Designing a nanobody against an Acetobacter ribbon-helix-helix protein

The starting design is a nanobody (VHH) modelled against a ribbon-helix-helix domain-containing protein from Acetobacter.

Target sequence, possibly a single domain of the protein: MSAHLRKRSLILSGHDTSVALEPEFWRVLEDMARQHQQPLPVLVAQMDTERPPFQSLASFLRVQTVLWLQKQPAAHPTETSA

Starting nanobody: QVQLVESGGGLVRTGGSLRLSCAASGSTLGIYVAKWYRQAPGLQREWIATIYYDGSTKYASSVEGRFTGSRENEETVYLYLNNLEPEDTAVYYCEVKIIVELESYWGQGTQVTVSS

Folding the sequences together gives this model.
Amino acid sequence: MSAHLRKRSLILSGHDTSVALEPEFWRVLEDMARQHQQPLPVLVAQMDTERPPFQSLASFLRVQTVLWLQKQPAAHPTETSA
Amino acid sequence: QVQLVESGGGLVRTGGSLRLSCAASGSTLGIYVAKWYRQAPGLQREWIATIYYDGSTKYASSVEGRFTGSRENEETVYLYLNNLEPEDTAVYYCEVKIIVELESYWGQGTQVTVSS
């Protein structure tokens, strides 16, 4: 396991599940949860219910964080105009 | 505010085909997952297809092999209905979820009528 991976235990469908993601992804998931006023484990469980059948949970979560960031307004909008 | 429009229903003969459309607007996040349901008169609503964010699909056994779901883009999904039979007559509904939202969005339904 990479030294950059951070493991968390989550209860999914009544079972302990261990998920390892890099801290950058955990931070985005925490931001997503905070923005919707949900505990992180609740957010992950809700997302997991609609995960495609053959995608691993870690891969799925990383993808969702990237898609989420791509759709967020910029924190400091760039004023570079033509 | 998300608005959802289903379309593409109509009257067709047995063996015919239709393409149903479900278009979502008003969200910058796009469709996370779309599900198709149908309800025939006097019956309970039946789940028939799920279209996931990556375009992969899952079907109820009653329609597998005849119906195909697909994503056009982040705002629109389709359901292709092939080899239609009279028992496929129903109002077809699209349910859409946006990521991180607790609630689903539903369209008003589109009527499909299959004549013998």

Every structure and binding outcome here is a computed prediction, with no affinity measurement behind it. Nanobody residues are numbered sequentially, without an antibody numbering scheme.

The nanobody sits across a helical face of the target and an adjoining loop. From CDR1, Y32 and V33 touch target E50, which forms salt bridges with nanobody K35 and K97. L29 reaches target W68 and K71. In CDR2, Y52, Y53 and D54 gather around P52 in the target loop, while I99, V100 and L102 of CDR3 lie mainly against the helices. Each variant is made from, and compared with, the best design so far, called the baseline.

1. The first variant combines T28P and Y52H. T28 only grazes target K71, whereas Y52 lies along target E50, R51, P52 and P53. Predicted binding is weaker, and neither mutation is kept. P28 remains peripheral. H52 hydrogen-bonds to the E50 backbone and retains both prolines, but loses R51. The smaller ring may cover the loop less well, although proline could also disturb CDR1.

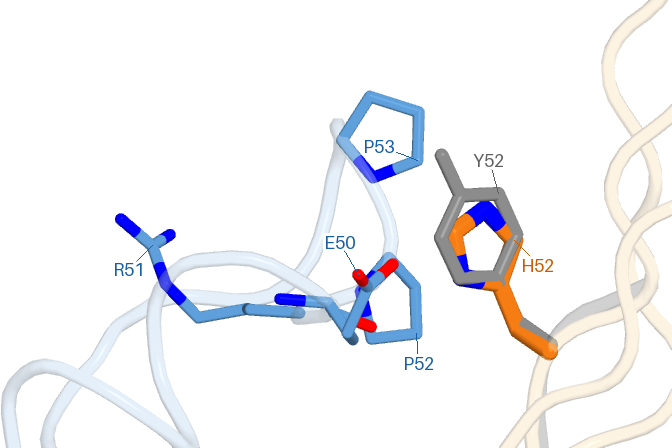
Y52H beside target E50, R51, P52 and P53, with the old side chain gray, the new one orange and target residues blue. In every panel, a dashed line is a polar contact in that particular model; the text goes by what most predictions agree on, which may be fewer bonds.

2. Next come Y32K and S56V. Y32 hydrogen-bonds to the backbone of target M47 and rests against E50 and F60, while S56 brushes target P52. The pair is expected to reduce affinity and is dropped. K32 forms a salt bridge with E50 but gives up M47 and F60, and V56 merely skims P53. Nanobody L29 also loses its hydrogen bond to target K71. Another charge beside E50 may be poor compensation for these losses.

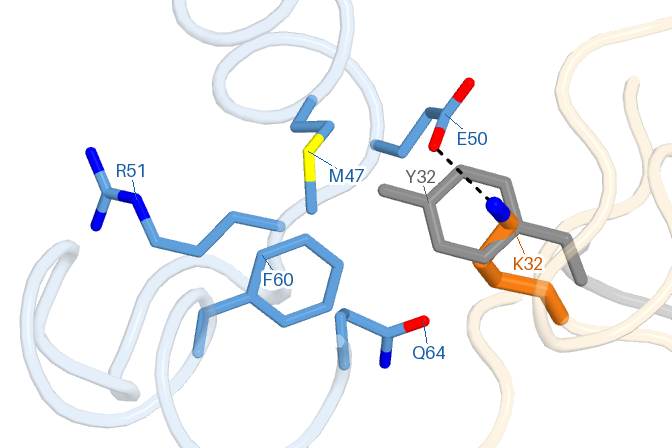
Y32K with target M47, E50, R51, F60 and Q64.

3. Y52E replaces the tyrosine covering the target loop from E50 to P53. Predicted binding is much weaker, so tyrosine stays. The variant cannot be placed reliably on the target. Glutamate probably fails to supply a flat surface for the prolines, and its negative charge would sit close to that of E50.

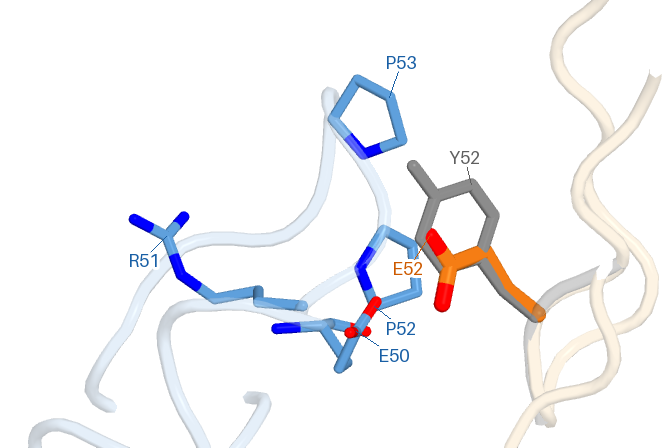
Y52E laid onto the earlier design's pose, with target E50, R51, P52 and P53.

4. V33T changes a valine that rests against target E50. The mutation is predicted to be beneficial, and this variant becomes the baseline. Threonine has nearly the shape of valine, so it keeps the contact while its hydroxyl adds a hydrogen bond to E50. That bond may help, but the surroundings also adjust: nanobody I31 meets target L67, K97 and I99 settle against E50, and L29 leaves W68 and K71.

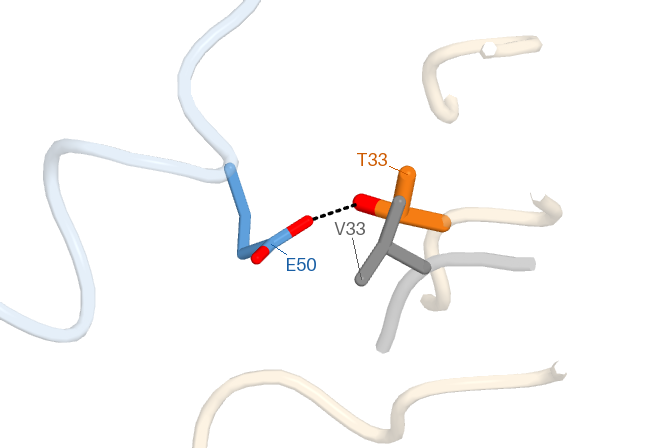
V33T next to target E50.

5. Y53N is paired with L102I. Y53 lies against target P52 and F60 and hydrogen-bonds to Q55; L102 touches target H36 and Q46. Together they are predicted to diminish binding sharply, and both are discarded. The nanobody settles in a different position, with N53 making no lasting contact and I102 trading Q46 for Q38. Nanobody I31 and I99 lose contacts too. Removing the aromatic ring is a plausible cause, though it is not tested alone here.

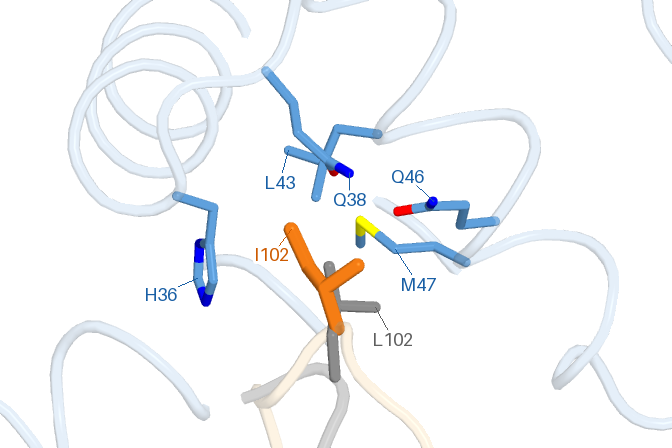
L102I among target H36, Q38, L43, Q46 and M47.

6. This variant carries L29D and I99N. L29 now scarcely reaches target K71, while I99 nestles among target M47, E50, F60 and Q64. Predicted binding is weaker, and the baseline stands. D29 gains no salt bridge, and N99 gives up the isoleucine's contacts for a glancing approach to K71. Nanobody V100 also loses target M32 and W68. A polar amide probably suits the patch around methionine and phenylalanine poorly.

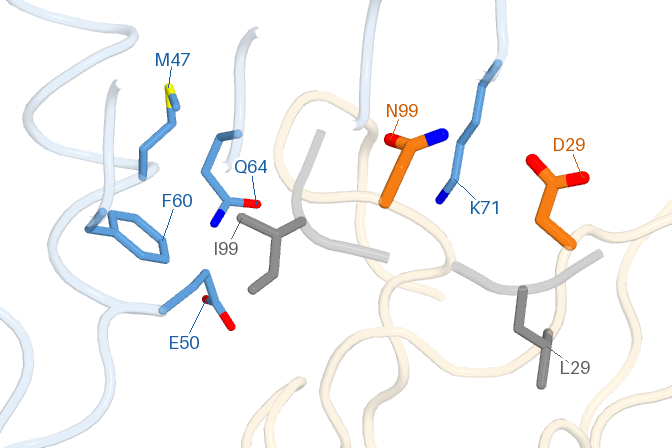
I99N and L29D with target M47, E50, F60, Q64 and K71.

7. T28S and I31L both alter CDR1. T28 makes a backbone hydrogen bond to target K71, and I31 leans on target L67. The combination is expected to enhance affinity, and both mutations enter the baseline. L31 keeps L67, while S28 only brushes K71 in this model. Nanobody L102 gains target M47 as V100 loses M32. Leucine's different branching may fit the helix better, but the contacts offer no clear explanation.

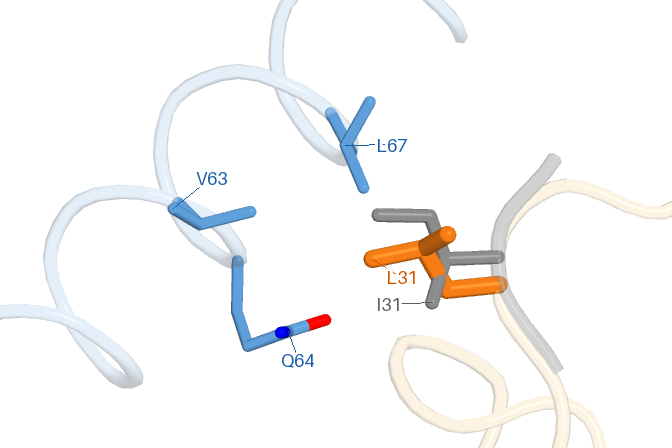
I31L near target V63, Q64 and L67.

8. S56T adds a methyl group to a serine on the fringe of target P52 and P53. It is predicted to be neutral, so serine is retained. T56 does make contact with target P53 and F54, but added contact at this edge of the interface seems to count for little.

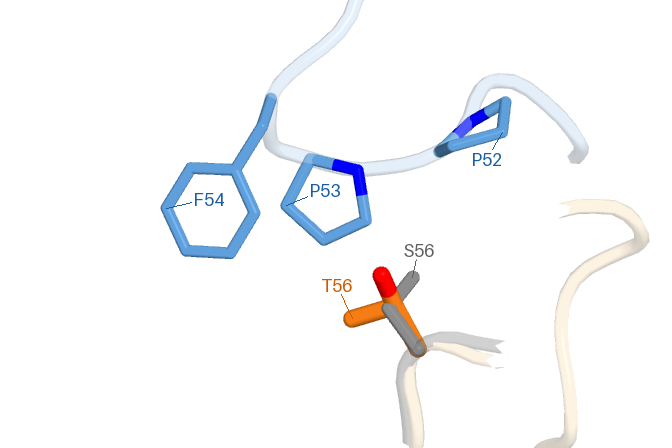
S56T beside target P52, P53 and F54.

9. Y32W and V100I enlarge both side chains. In the current baseline Y32 has no persistent target contact, while V100 touches target Q64, W68 and K71 and makes a backbone hydrogen bond to H36. Predicted binding is stronger, and the pair is carried forward. I100 lacks that hydrogen bond but extends its packing to L67, whereas W32 does not engage the target consistently. Better filling of the hydrophobic patch is the likely reason, although an indirect contribution from tryptophan is possible.

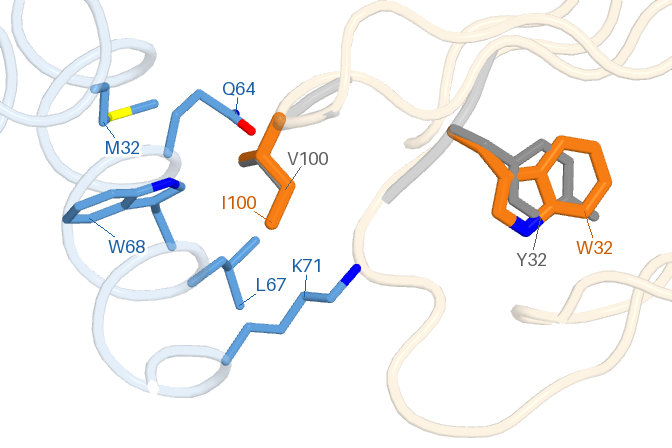
V100I and Y32W with target M32, Q64, L67, W68 and K71.

10. T33V restores the original valine, removing the hydroxyl that hydrogen-bonds to target E50. Predicted binding is essentially unchanged, and the baseline keeps threonine. V33 still touches E50, while nanobody L102 loses target M47. The hydrogen bond therefore appears dispensable here, despite the gain in variant 4. The value of a mutation can depend on the residues around it.

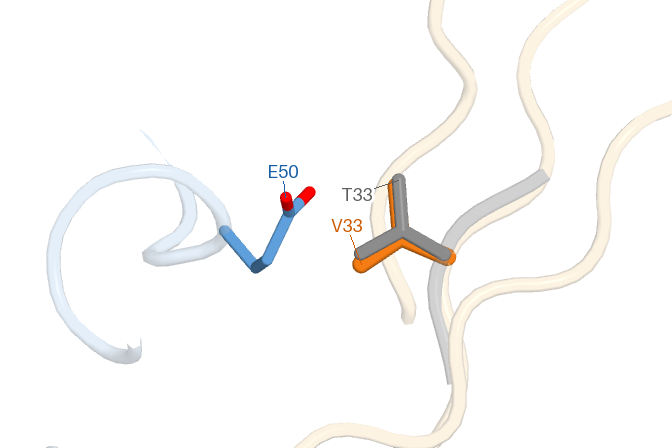
T33V next to target E50.

11. I100K substitutes lysine for the isoleucine lodged against target Q64, L67, W68 and K71. It is expected to reduce affinity greatly and is rejected. Modelling yields no dependable arrangement of the complex. Lysine would bring a charge into a largely hydrophobic patch, close to the like charge of K71, which probably accounts for the loss.

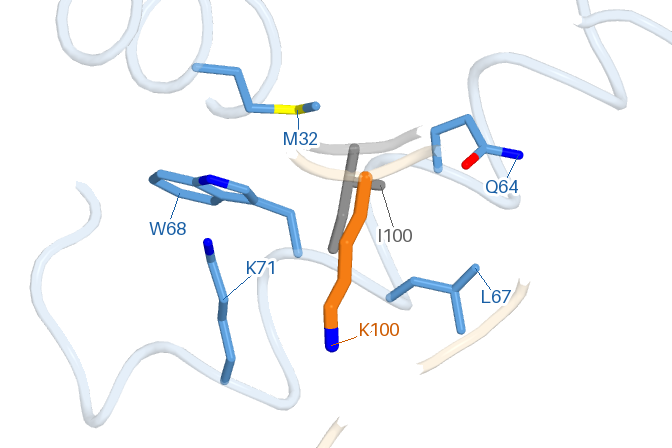
I100K with target M32, Q64, L67, W68 and K71.

12. D54K reverses the charge of a residue that touches target P52. The change is predicted to be strongly deleterious, so aspartate remains. K54 still touches P52, leaving the result unexplained by contacts. Aspartate may stabilize the CDR2 turn, as it often does in tight loops, or the target's nearby R51 may disfavor a positive charge.

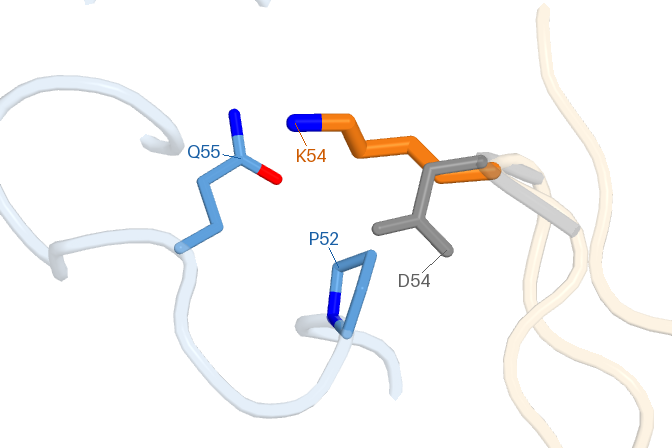
D54K beside target P52 and Q55.

13. T33S and Y53F each trim a side chain. T33 hydrogen-bonds to target E50, and Y53 combines packing against target P52 and F60 with a hydrogen bond to Q55. Predicted binding is far weaker, and neither change survives. S33 preserves its hydrogen bond, while F53 preserves the packing but cannot bond to Q55. This points toward the tyrosine hydroxyl, though losing the methyl group at position 33 may contribute.

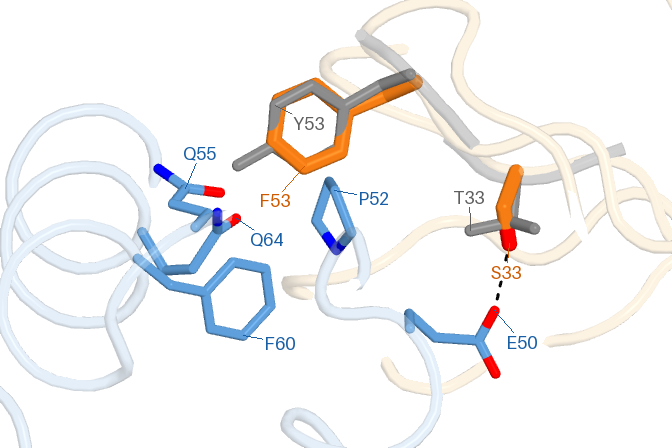
Y53F and T33S with target E50, P52, Q55, F60 and Q64.

14. T33S now accompanies I100V. T33 bonds to target E50, and I100 contacts target Q64, L67, W68 and K71. The variant is predicted to diminish binding and is set aside. S33 again keeps its bond, but V100 no longer reaches L67. That fits the reading of variant 9, without isolating position 100. The milder loss than in variant 13, which shares T33S, also suggests that Y53F carries a cost of its own.

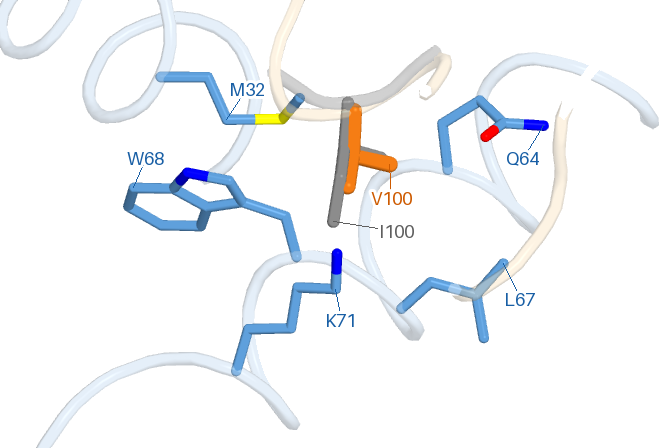
I100V with target M32, Q64, L67, W68 and K71.

15. Y53L is combined with I100K. Y53 engages target P52, Q55 and F60, while I100 sits against the target helix from Q64 to K71. A large reduction in affinity is expected, and the baseline is unchanged. No trustworthy binding mode emerges. Leucine lacks both the ring and the hydroxyl of tyrosine, but I100K alone has a similar effect, so little can be inferred about Y53L.

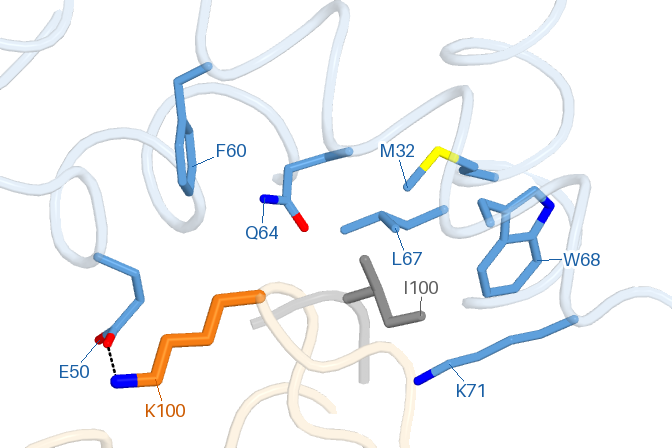
I100K with target M32, E50, F60, Q64, L67, W68 and K71.

16. Y52K and L102Y act on different parts of the interface. Y52 covers target E50 through P53, and L102 fits among target H36, L43, Q46 and M47. The pair is predicted to be highly deleterious and is not adopted. The model cannot settle on where the nanobody sits. Lysine may be a poor partner for the proline-rich loop and R51, while tyrosine may crowd the leucine's site. Either could be responsible.

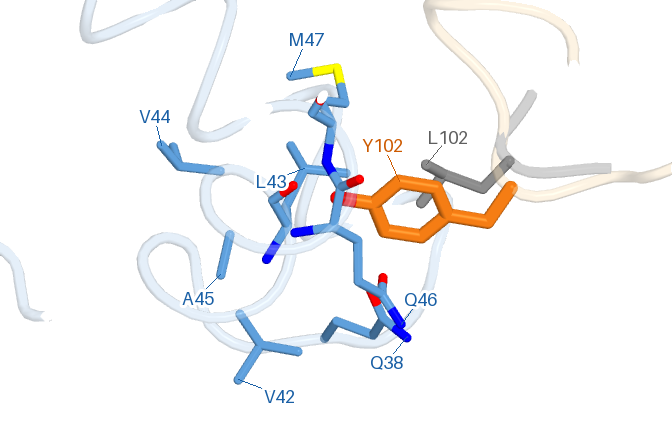
L102Y laid onto the earlier design's pose, with target Q38, V42, L43, V44, A45, Q46 and M47.

17. T33V is tried with I98V. T33 hydrogen-bonds to target E50, whereas I98 has no regular partner on the target. The combination is predicted to be neutral, and the baseline is retained. As in variant 10, V33 rests against E50 and nanobody L102 loses target M47. V98 also makes no sustained contact, which may explain why shortening it is tolerated.

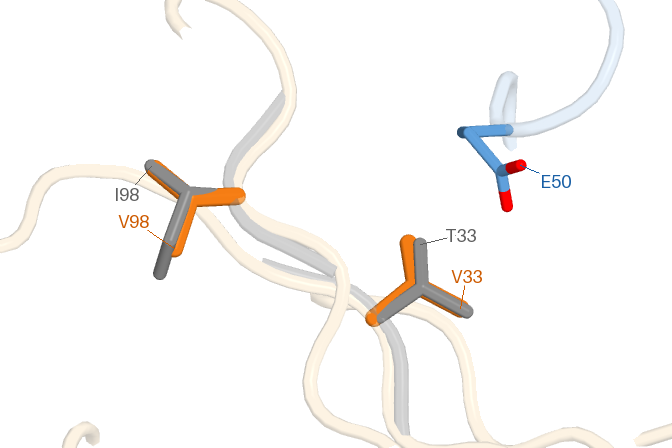
T33V and I98V with target E50.

The best design overall is variant 9, which carries T28S, I31L, Y32W, V33T and V100I. Its predicted binding is much stronger than that of the starting nanobody, and its interface is modelled with confidence.

Final nanobody: QVQLVESGGGLVRTGGSLRLSCAASGSSLGLWTAKWYRQAPGLQREWIATIYYDGSTKYASSVEGRFTGSRENEETVYLYLNNLEPEDTAVYYCEVKIIIELESYWGQGTQVTVSS

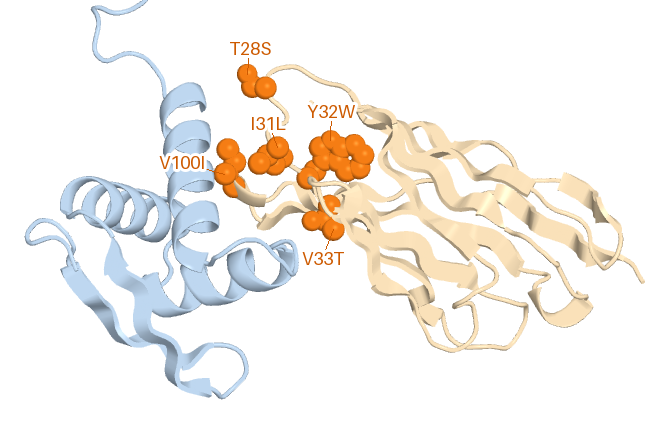
The whole final complex, with the target pale blue, the nanobody pale orange and side chains that differ from the start as orange spheres.

Along the target loop, the predictions favor tyrosines at nanobody positions 52 and 53, one covering E50 through P53 and the other contacting P52 and F60 while hydrogen-bonding to Q55. They also favor aspartate over lysine at 54. Target E50 is met by salt bridges from nanobody K35 and K97, neither of which was varied, and by a small branched residue at 33, where threonine and valine fare alike in the final background.

On the target helices, the predictions favor aliphatic side chains: nanobody L31 against L67, I99 against M47 and F60, I100 against L67 and W68, and L102 against L43 and M47. In the final model, nanobody S28 and E101 also engage target K71. W32 is retained without a clear interface role, and positions 56 and 98 tolerate the conservative changes tried. The clearest things to avoid are glutamate at 52 and lysine at 54 or 100. Paired mutations also argue, less directly, against removing the hydroxyl at 53 or making position 99 polar.